Designing a minibinder against a Clostridium DUF1828 protein

The target is a DUF1828 domain-containing protein from Clostridium.

Target sequence: MEIKFNGQNCNIIFSKYENGNTEFKIYDENGKAILSPTVDIGYKMNKEYVTLKNRDMTDSLGKELQEAGVLLKKMDSVTLEHSGALSIYILTDKARENL

Starting minibinder, 75 residues: MSEMLAELKRRGAKNIKARVVEIGGEPYVRVRFPDGSVVNMRVSEKRAKHLRKIEPAIAFLLRQNPEEAIKQFQQ

Co-folded model of the target and the binder:
Amino acid sequence: MEIKFNGQNCNIIFSKYENGNTEFKIYDENGKAILSPTVDIGYKMNKEYVTLKNRDMTDSLGKELQEAGVLLKKMDSVTLEHSGALSIYILTDKARENL
Amino acid sequence: MSEMLAELKRRGAKNIKARVVEIGGEPYVRVRFPDGSVVNMRVSEKRAKHLRKIEPAIAFLLRQNPEEAIKQFQQ
Repeated sequence: MEIKFNGQNCNIIFSKYENGNTEFKIYDENGKAILSPTVDIGYKMNKEYVTLKNRDMTDSLGKELQEAGVLLKKMDSVTLEHSGALSIYILTDKARENL
Repeated sequence: MSEMLAELKRRGAKNIKARVVEIGGEPYVRVRFPDGSVVNMRVSEKRAKHLRKIEPAIAFLLRQNPEEAIKQFQQ
């Protein structure tokens, strides 16, 4: 799936964790891995959901991926209580075509 | 059918809160419904340790697929 990310042409590659949870990675136009934004929380979810590991405390990655047409919306709040920040999103219909 | 699954089906999973608690030294997943009522589901110590790491996600898992979530929480 081709997207514009941080003003650059990028490719998103979808795959699955061992339990079937959706994973994706972002590559630059040269095929170099830029980012692996998904995390597996260890429990199976429906394939339209992904869990993001926030890289900063502002959830800016999720917003950028919404603007890029990958994520549709943030699901009901997951309150952060430990060192890791987690956000669960539902994929857009376009992104789900790659599952 | 577990009591937790029956109550989630009967009352709906919308606006629930969930956390891991200990009752009498044993770990449970506790669900609180909007009316303040509570249902507790016993889990193993291994499962409780895992669920505490993702505690904010427990309610979401129960909402999106309660049957699958309960099955996994009790494995």

The target's site combines loop residues (Ile41, Tyr43, Lys44, Met45, Asn46) with strand residues (Tyr49, Met75, Asp76, Val78, Thr79, Leu80, Ile88). The binder meets it mainly through helices 2 and 3. All structures and binding effects here are computed predictions, not measurements.

Each step makes one or two swaps in the parent sequence, meaning the best binder so far.

1. Binder Gln64, in helix 2, lies against target Met45 and hydrogen-bonds to target Asn46. What does Q64W do? Result: The variant is a far poorer predicted binder and is dropped. No reliable bound arrangement emerges, so it is only an inference that tryptophan is too bulky or cannot replace glutamine's hydrogen bonds.

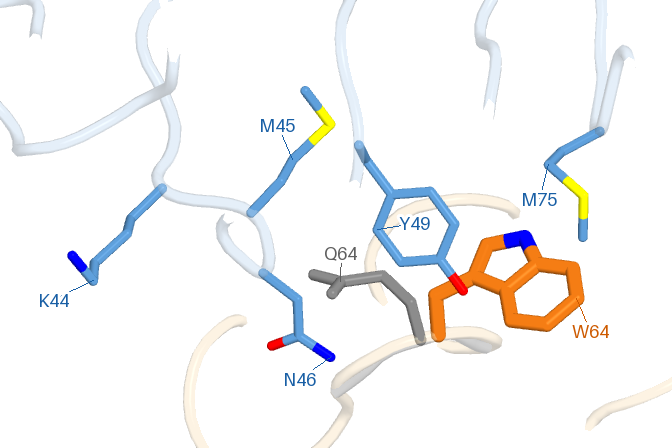
Q64W, with the old side chain gray, the new one orange, and target residues including Met45, Asn46 and Tyr49 blue. Each close-up shows one of several predicted models, with close polar atoms joined by dashes; only those that persist from model to model count as bonds in the text.

2. In helix 2, binder His50 hydrogen-bonds to target Tyr43, and binder Arg63 forms a salt bridge with target Asp76. How do H50N and R63K fare? Result: Predicted binding is about the same, and the parent sequence stays. Asn50 keeps the hydrogen bond, Lys63 finds no lasting partner, and binder Arg47 stops packing against target Tyr43. The salt bridge may contribute little.

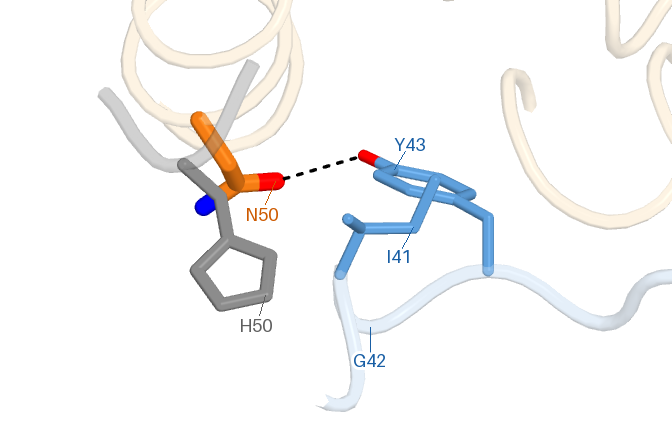
H50N beside target Ile41, Gly42 and Tyr43.

3. Binder Ala6, in helix 1, has no stable target contact, while Ala57, in helix 2, only grazes target Ile41, Val78 and Ile88. What follows from A6K with A57L? Result: This is a better predicted binder, and both swaps are kept. Leu57 packs against target Ile41 and Val78, and binder Pro56 reaches target Leu80, though some neighboring contacts are lost. Lys6 makes none. Leucine filling a hydrophobic gap is the likelier cause, but neither swap is tested alone.

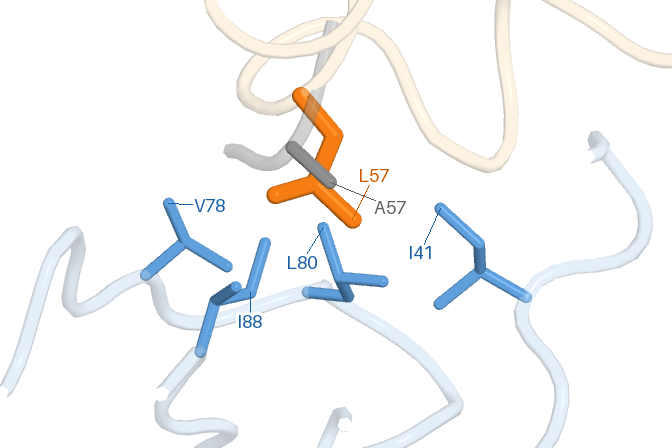
A57L among target Ile41, Val78, Leu80 and Ile88.

4. Binder Lys53, in helix 2, brushes target Leu80, and binder Phe73, in helix 3, rests on target Tyr43. What about K53T with F73L? Result: The pair gives a comparable predicted binder and is not kept. Thr53 skims target Val78 and Leu80, while Leu73 still meets the tyrosine, suggesting that this contact needs no aromatic ring.

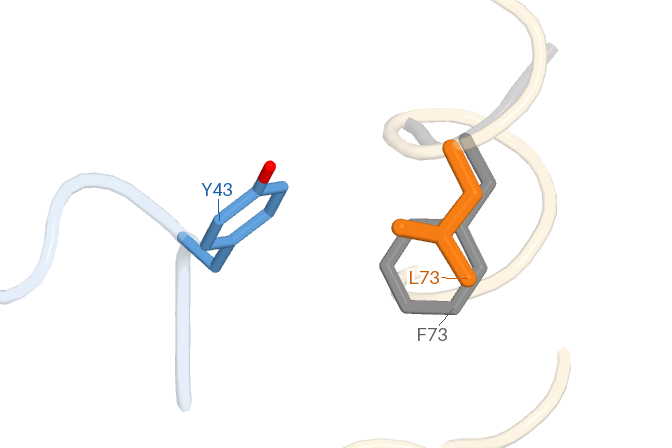
F73L next to target Tyr43.

5. Binder Gln64 now packs against target Met45 and Tyr49 and shares backbone hydrogen bonds with target Asn46. How does Q64D compare? Result: A far poorer predicted binder emerges and is discarded. Asp64 still meets target Asn46 and Tyr49 but leaves Met45, and binder Asn65 loses its hydrogen bond to target Asn46. A short, charged side chain probably suits this partly hydrophobic spot badly.

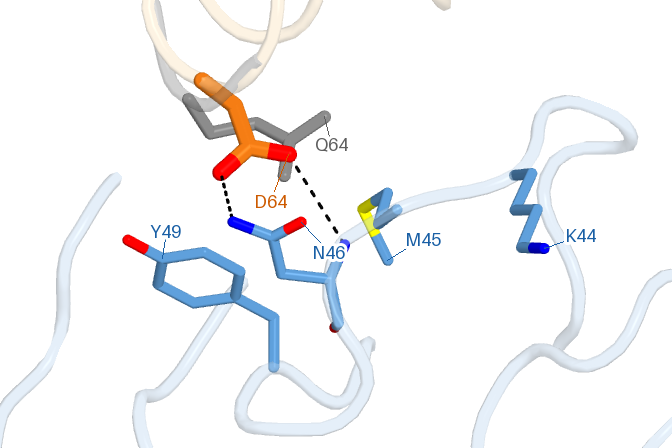
Q64D with target Lys44, Met45, Asn46 and Tyr49.

6. In the parent sequence, binder His50 makes only glancing contact with target Tyr43. What does H50E change? Result: The design is a better predicted binder and becomes the parent sequence. Glu50 both packs against the tyrosine and hydrogen-bonds to it, while binder Arg47 gives up its own bond there. A carboxylate is a good acceptor for a tyrosine hydroxyl, which may explain the gain.

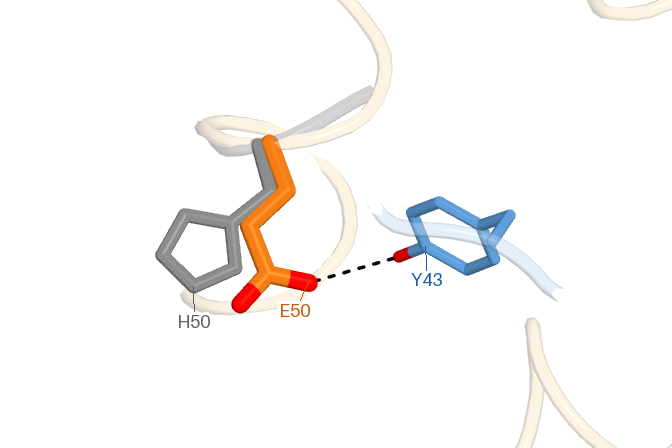
H50E beside target Tyr43.

7. Binder Gln72, in helix 3, lies against target Tyr43 and Lys44 and hydrogen-bonds to the latter's backbone. What happens with Q72E? Result: It is a poorer predicted binder, so glutamine stays. Glu72 keeps the same contacts, and others even appear nearby. The contacts do not explain the loss, though partly burying a charge could be costly.

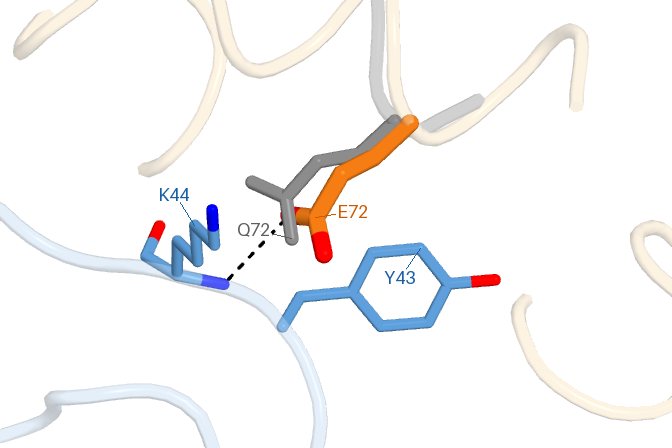
Q72E near target Tyr43 and Lys44.

8. Binder Lys9, in helix 1, has no lasting contact with the target. What does reversing its charge with K9E do? Result: Predicted binding is essentially unchanged, and the swap is left behind. Glu9 also stays off the interface, which probably accounts for this.

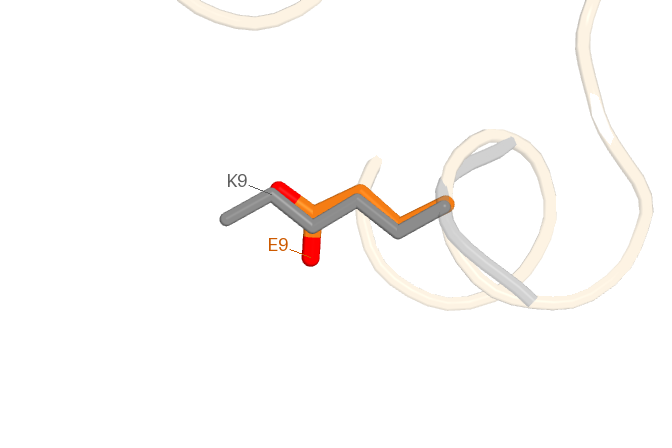
K9E, with no target residue close enough to draw.

9. Binder Phe60, in helix 2, sits against target Met45, Tyr49 and Ile88, and binder Asn65, in a loop, hydrogen-bonds to target Asn46. How do F60L and N65H fare? Result: Together they make a far poorer predicted binder, and neither is kept. Leu60 retains only target Ile88, and His65 hardly reaches target Asn46. Either loss could be responsible.

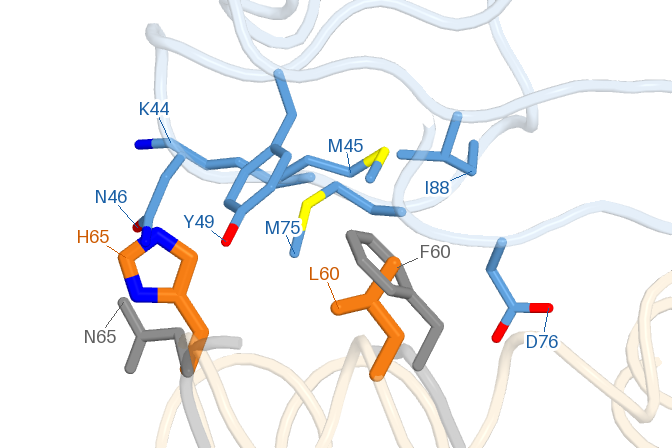
F60L and N65H with target Met45, Asn46, Tyr49 and Ile88.

10. Binder Ile54, in helix 2, touches target Tyr43, while binder Gln72 engages target Tyr43 and Lys44. What comes of I54F with Q72L? Result: The parent sequence stays, as this is a far poorer predicted binder. It cannot be placed on the target with confidence. Phenylalanine may crowd the site, and leucine's side chain cannot hydrogen-bond, but the effects cannot be separated.

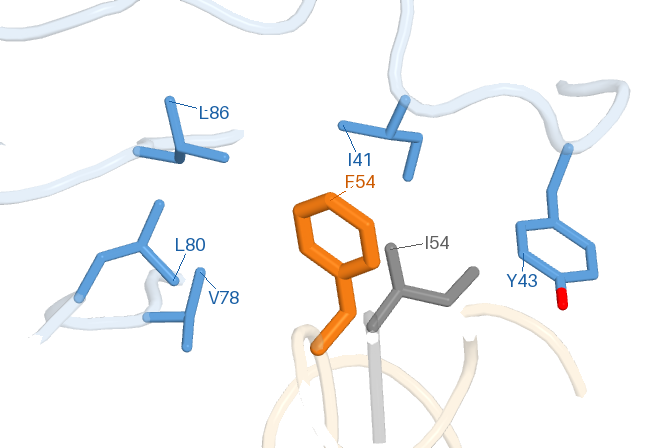
I54F with target Ile41, Tyr43, Val78 and Leu80.

11. Binder Gln64 spans target Met45, Asn46 and Tyr49. What does Q64E, similar in size but charged, do? Result: This variant is a poorer predicted binder and is set aside. Glu64 packs against and hydrogen-bonds to target Tyr49 but loses the other two partners. Glutamine's amide can donate a hydrogen bond and a carboxylate cannot, which may underlie the losses with both acids.

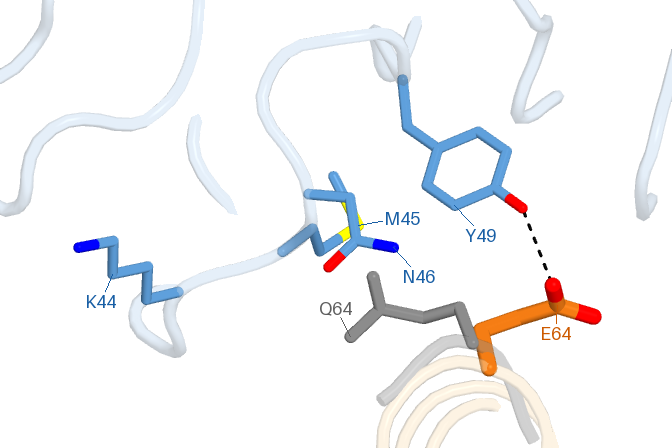
Q64E near target Met45, Asn46 and Tyr49.

12. Binder Arg47, in helix 2, now just brushes target Tyr43, and binder Asn65 bonds to target Asn46. What about R47D with N65Q? Result: The outcome is a far poorer predicted binder, and both swaps are dropped. Asp47 remains marginal and Gln65 keeps its bond, but binder Glu50 and Gln64 each lose a hydrogen bond. Asp47 might repel Glu50, or the longer Gln65 might shift the loop.

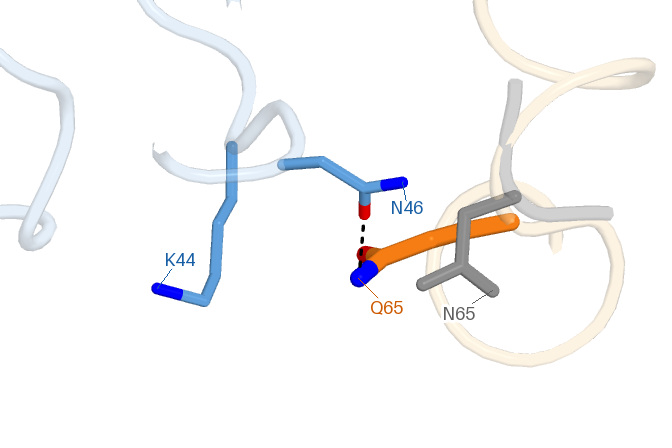
N65Q beside target Lys44 and Asn46.

13. Binder Phe60 covers target Met45, Tyr49 and Ile88, close to target Asp76. How does F60R fare? Result: Arginine makes a far poorer predicted binder, so phenylalanine remains. Arg60 leaves the hydrophobic patch for a salt bridge with target Asp76, and binder Arg63 loses its own. Trading one bridge for another apparently cannot repay the lost packing.

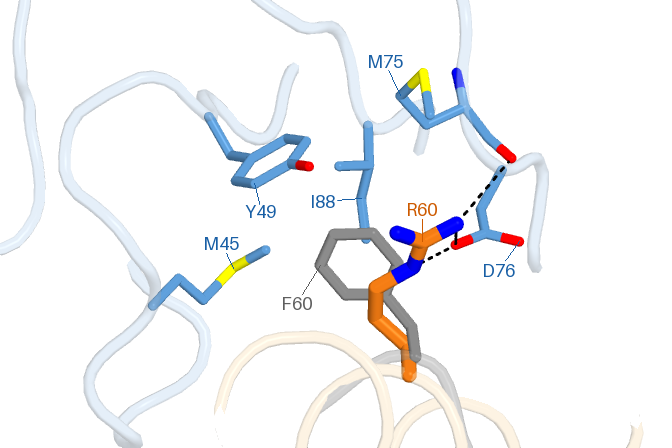
F60R among target Met45, Tyr49, Asp76 and Ile88.

14. Binder Asn65 hydrogen-bonds to target Asn46. What does N65H do alone? Result: It is a far poorer predicted binder and is not kept. His65 touches target Asn46 without bonding to it, suggesting that asparagine's bond and compact fit matter. This swap could suffice to explain step 9, leaving the effect of F60L unsettled.

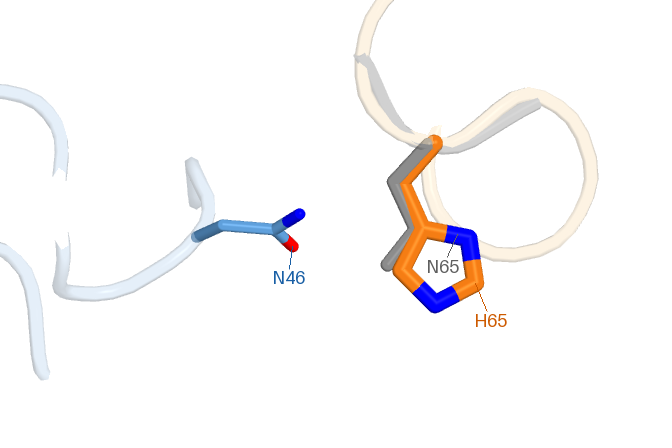
N65H next to target Asn46.

15. Binder Leu57 contacts target Ile41, Val78 and Ile88, and binder Phe60 contacts target Met45, Tyr49 and Ile88. What follows from L57I with F60L? Result: The pair yields a far poorer predicted binder and is discarded. Ile57 keeps all three partners, but Leu60 misses target Met45, and binder Leu61 loses target Ile41. The missing ring is a plausible cause, although branched isoleucine may also weaken the helix.

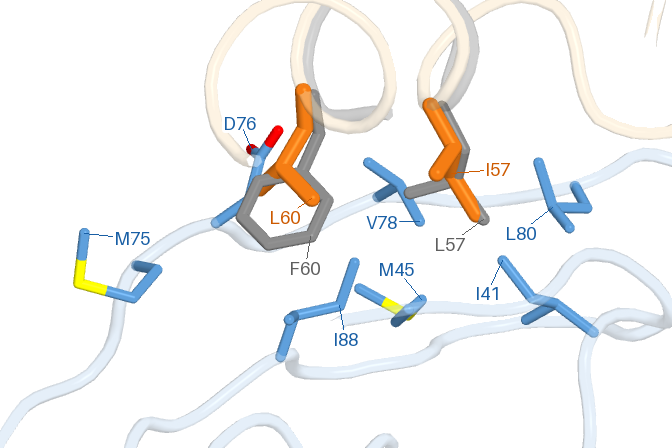
F60L and L57I with target Ile41, Met45, Val78 and Ile88.

16. With binder Phe60 on its hydrophobic patch and binder Gln72 on target Tyr43 and Lys44, what do F60V and Q72Y bring? Result: This is a far poorer predicted binder, and the parent sequence stands. Val60 touches only target Asp76, Tyr72 touches only target Tyr43, and several other contacts disappear. Valine seems too small and tyrosine loses the backbone bond, so both may contribute.

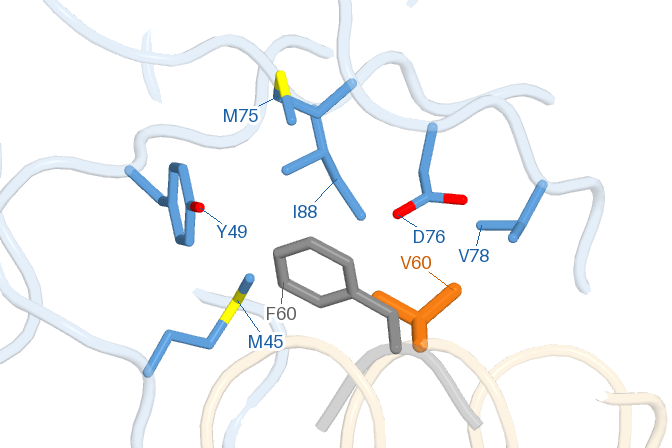
F60V among target Met45, Tyr49, Asp76 and Ile88.

17. Binder Ala13 and Gly24 lie in loops and make no regular target contact. What do A13P and G24N do? Result: The design is a better predicted binder, and both swaps carry forward. Neither new residue engages the target, so contacts offer no explanation. Proline might stiffen its loop, but either swap could be responsible.

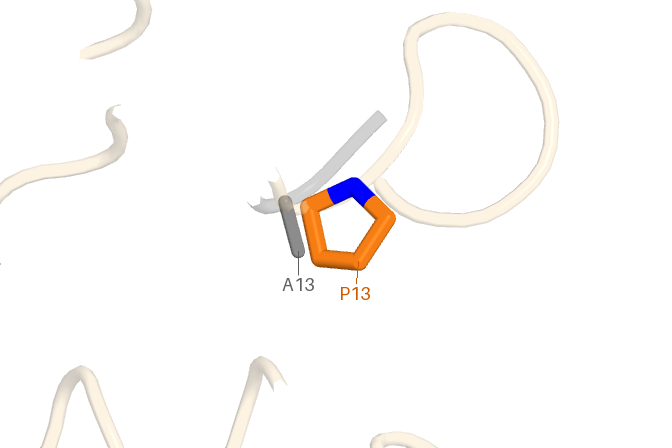
A13P, with no target residue near enough to show.

18. Binder Arg47 packs against target Tyr43 in the new parent sequence. How does R47K compare? Result: It is a similar predicted binder, and arginine stays. Lys47 only grazes the tyrosine, and binder Glu50 and Leu61 lose some packing, which suggests that these particular contacts have some slack.

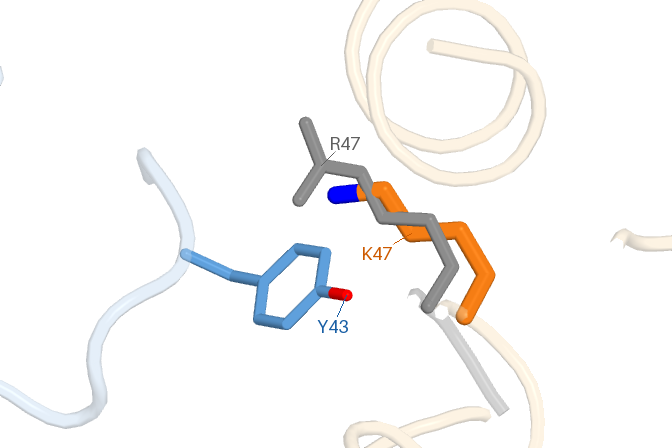
R47K beside target Tyr43.

The best design comes from step 17 and carries A6K, A13P, G24N, H50E and A57L. It is a far better predicted binder than the start, and its interface is modelled with confidence.

Final sequence: MSEMLKELKRRGPKNIKARVVEINGEPYVRVRFPDGSVVNMRVSEKRAKELRKIEPLIAFLLRQNPEEAIKQFQQ

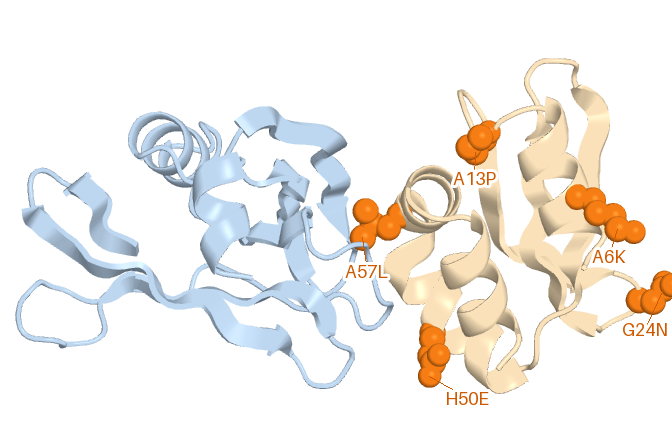
The whole final complex, with the target pale blue, the binder pale orange and the side chains that differ from the start as orange spheres.

The predictions favor a hydrophobic face on binder helix 2. Leu57 covers target Ile41, Val78 and Ile88, and binder Phe60 covers target Met45, Tyr49 and Ile88, with binder Pro56 and Leu61 alongside. Every variant lacking Phe60 is a far poorer predicted binder, although only arginine is tested alone.

Around that face, they favor specific polar side chains: binder Gln64 and Asn65 for target Asn46, binder Gln72 for the backbone of target Lys44, and binder Glu50 for target Tyr43. Binder Arg47, Leu51, Ile54 and Phe73 also pack around that tyrosine. Conservative swaps appear tolerated at binder positions 47, 63 and 73, and loops outside the interface can matter too.

The predictions argue against smaller or charged residues at binder position 60, acids at 64 or 72, tryptophan at 64 and histidine at 65.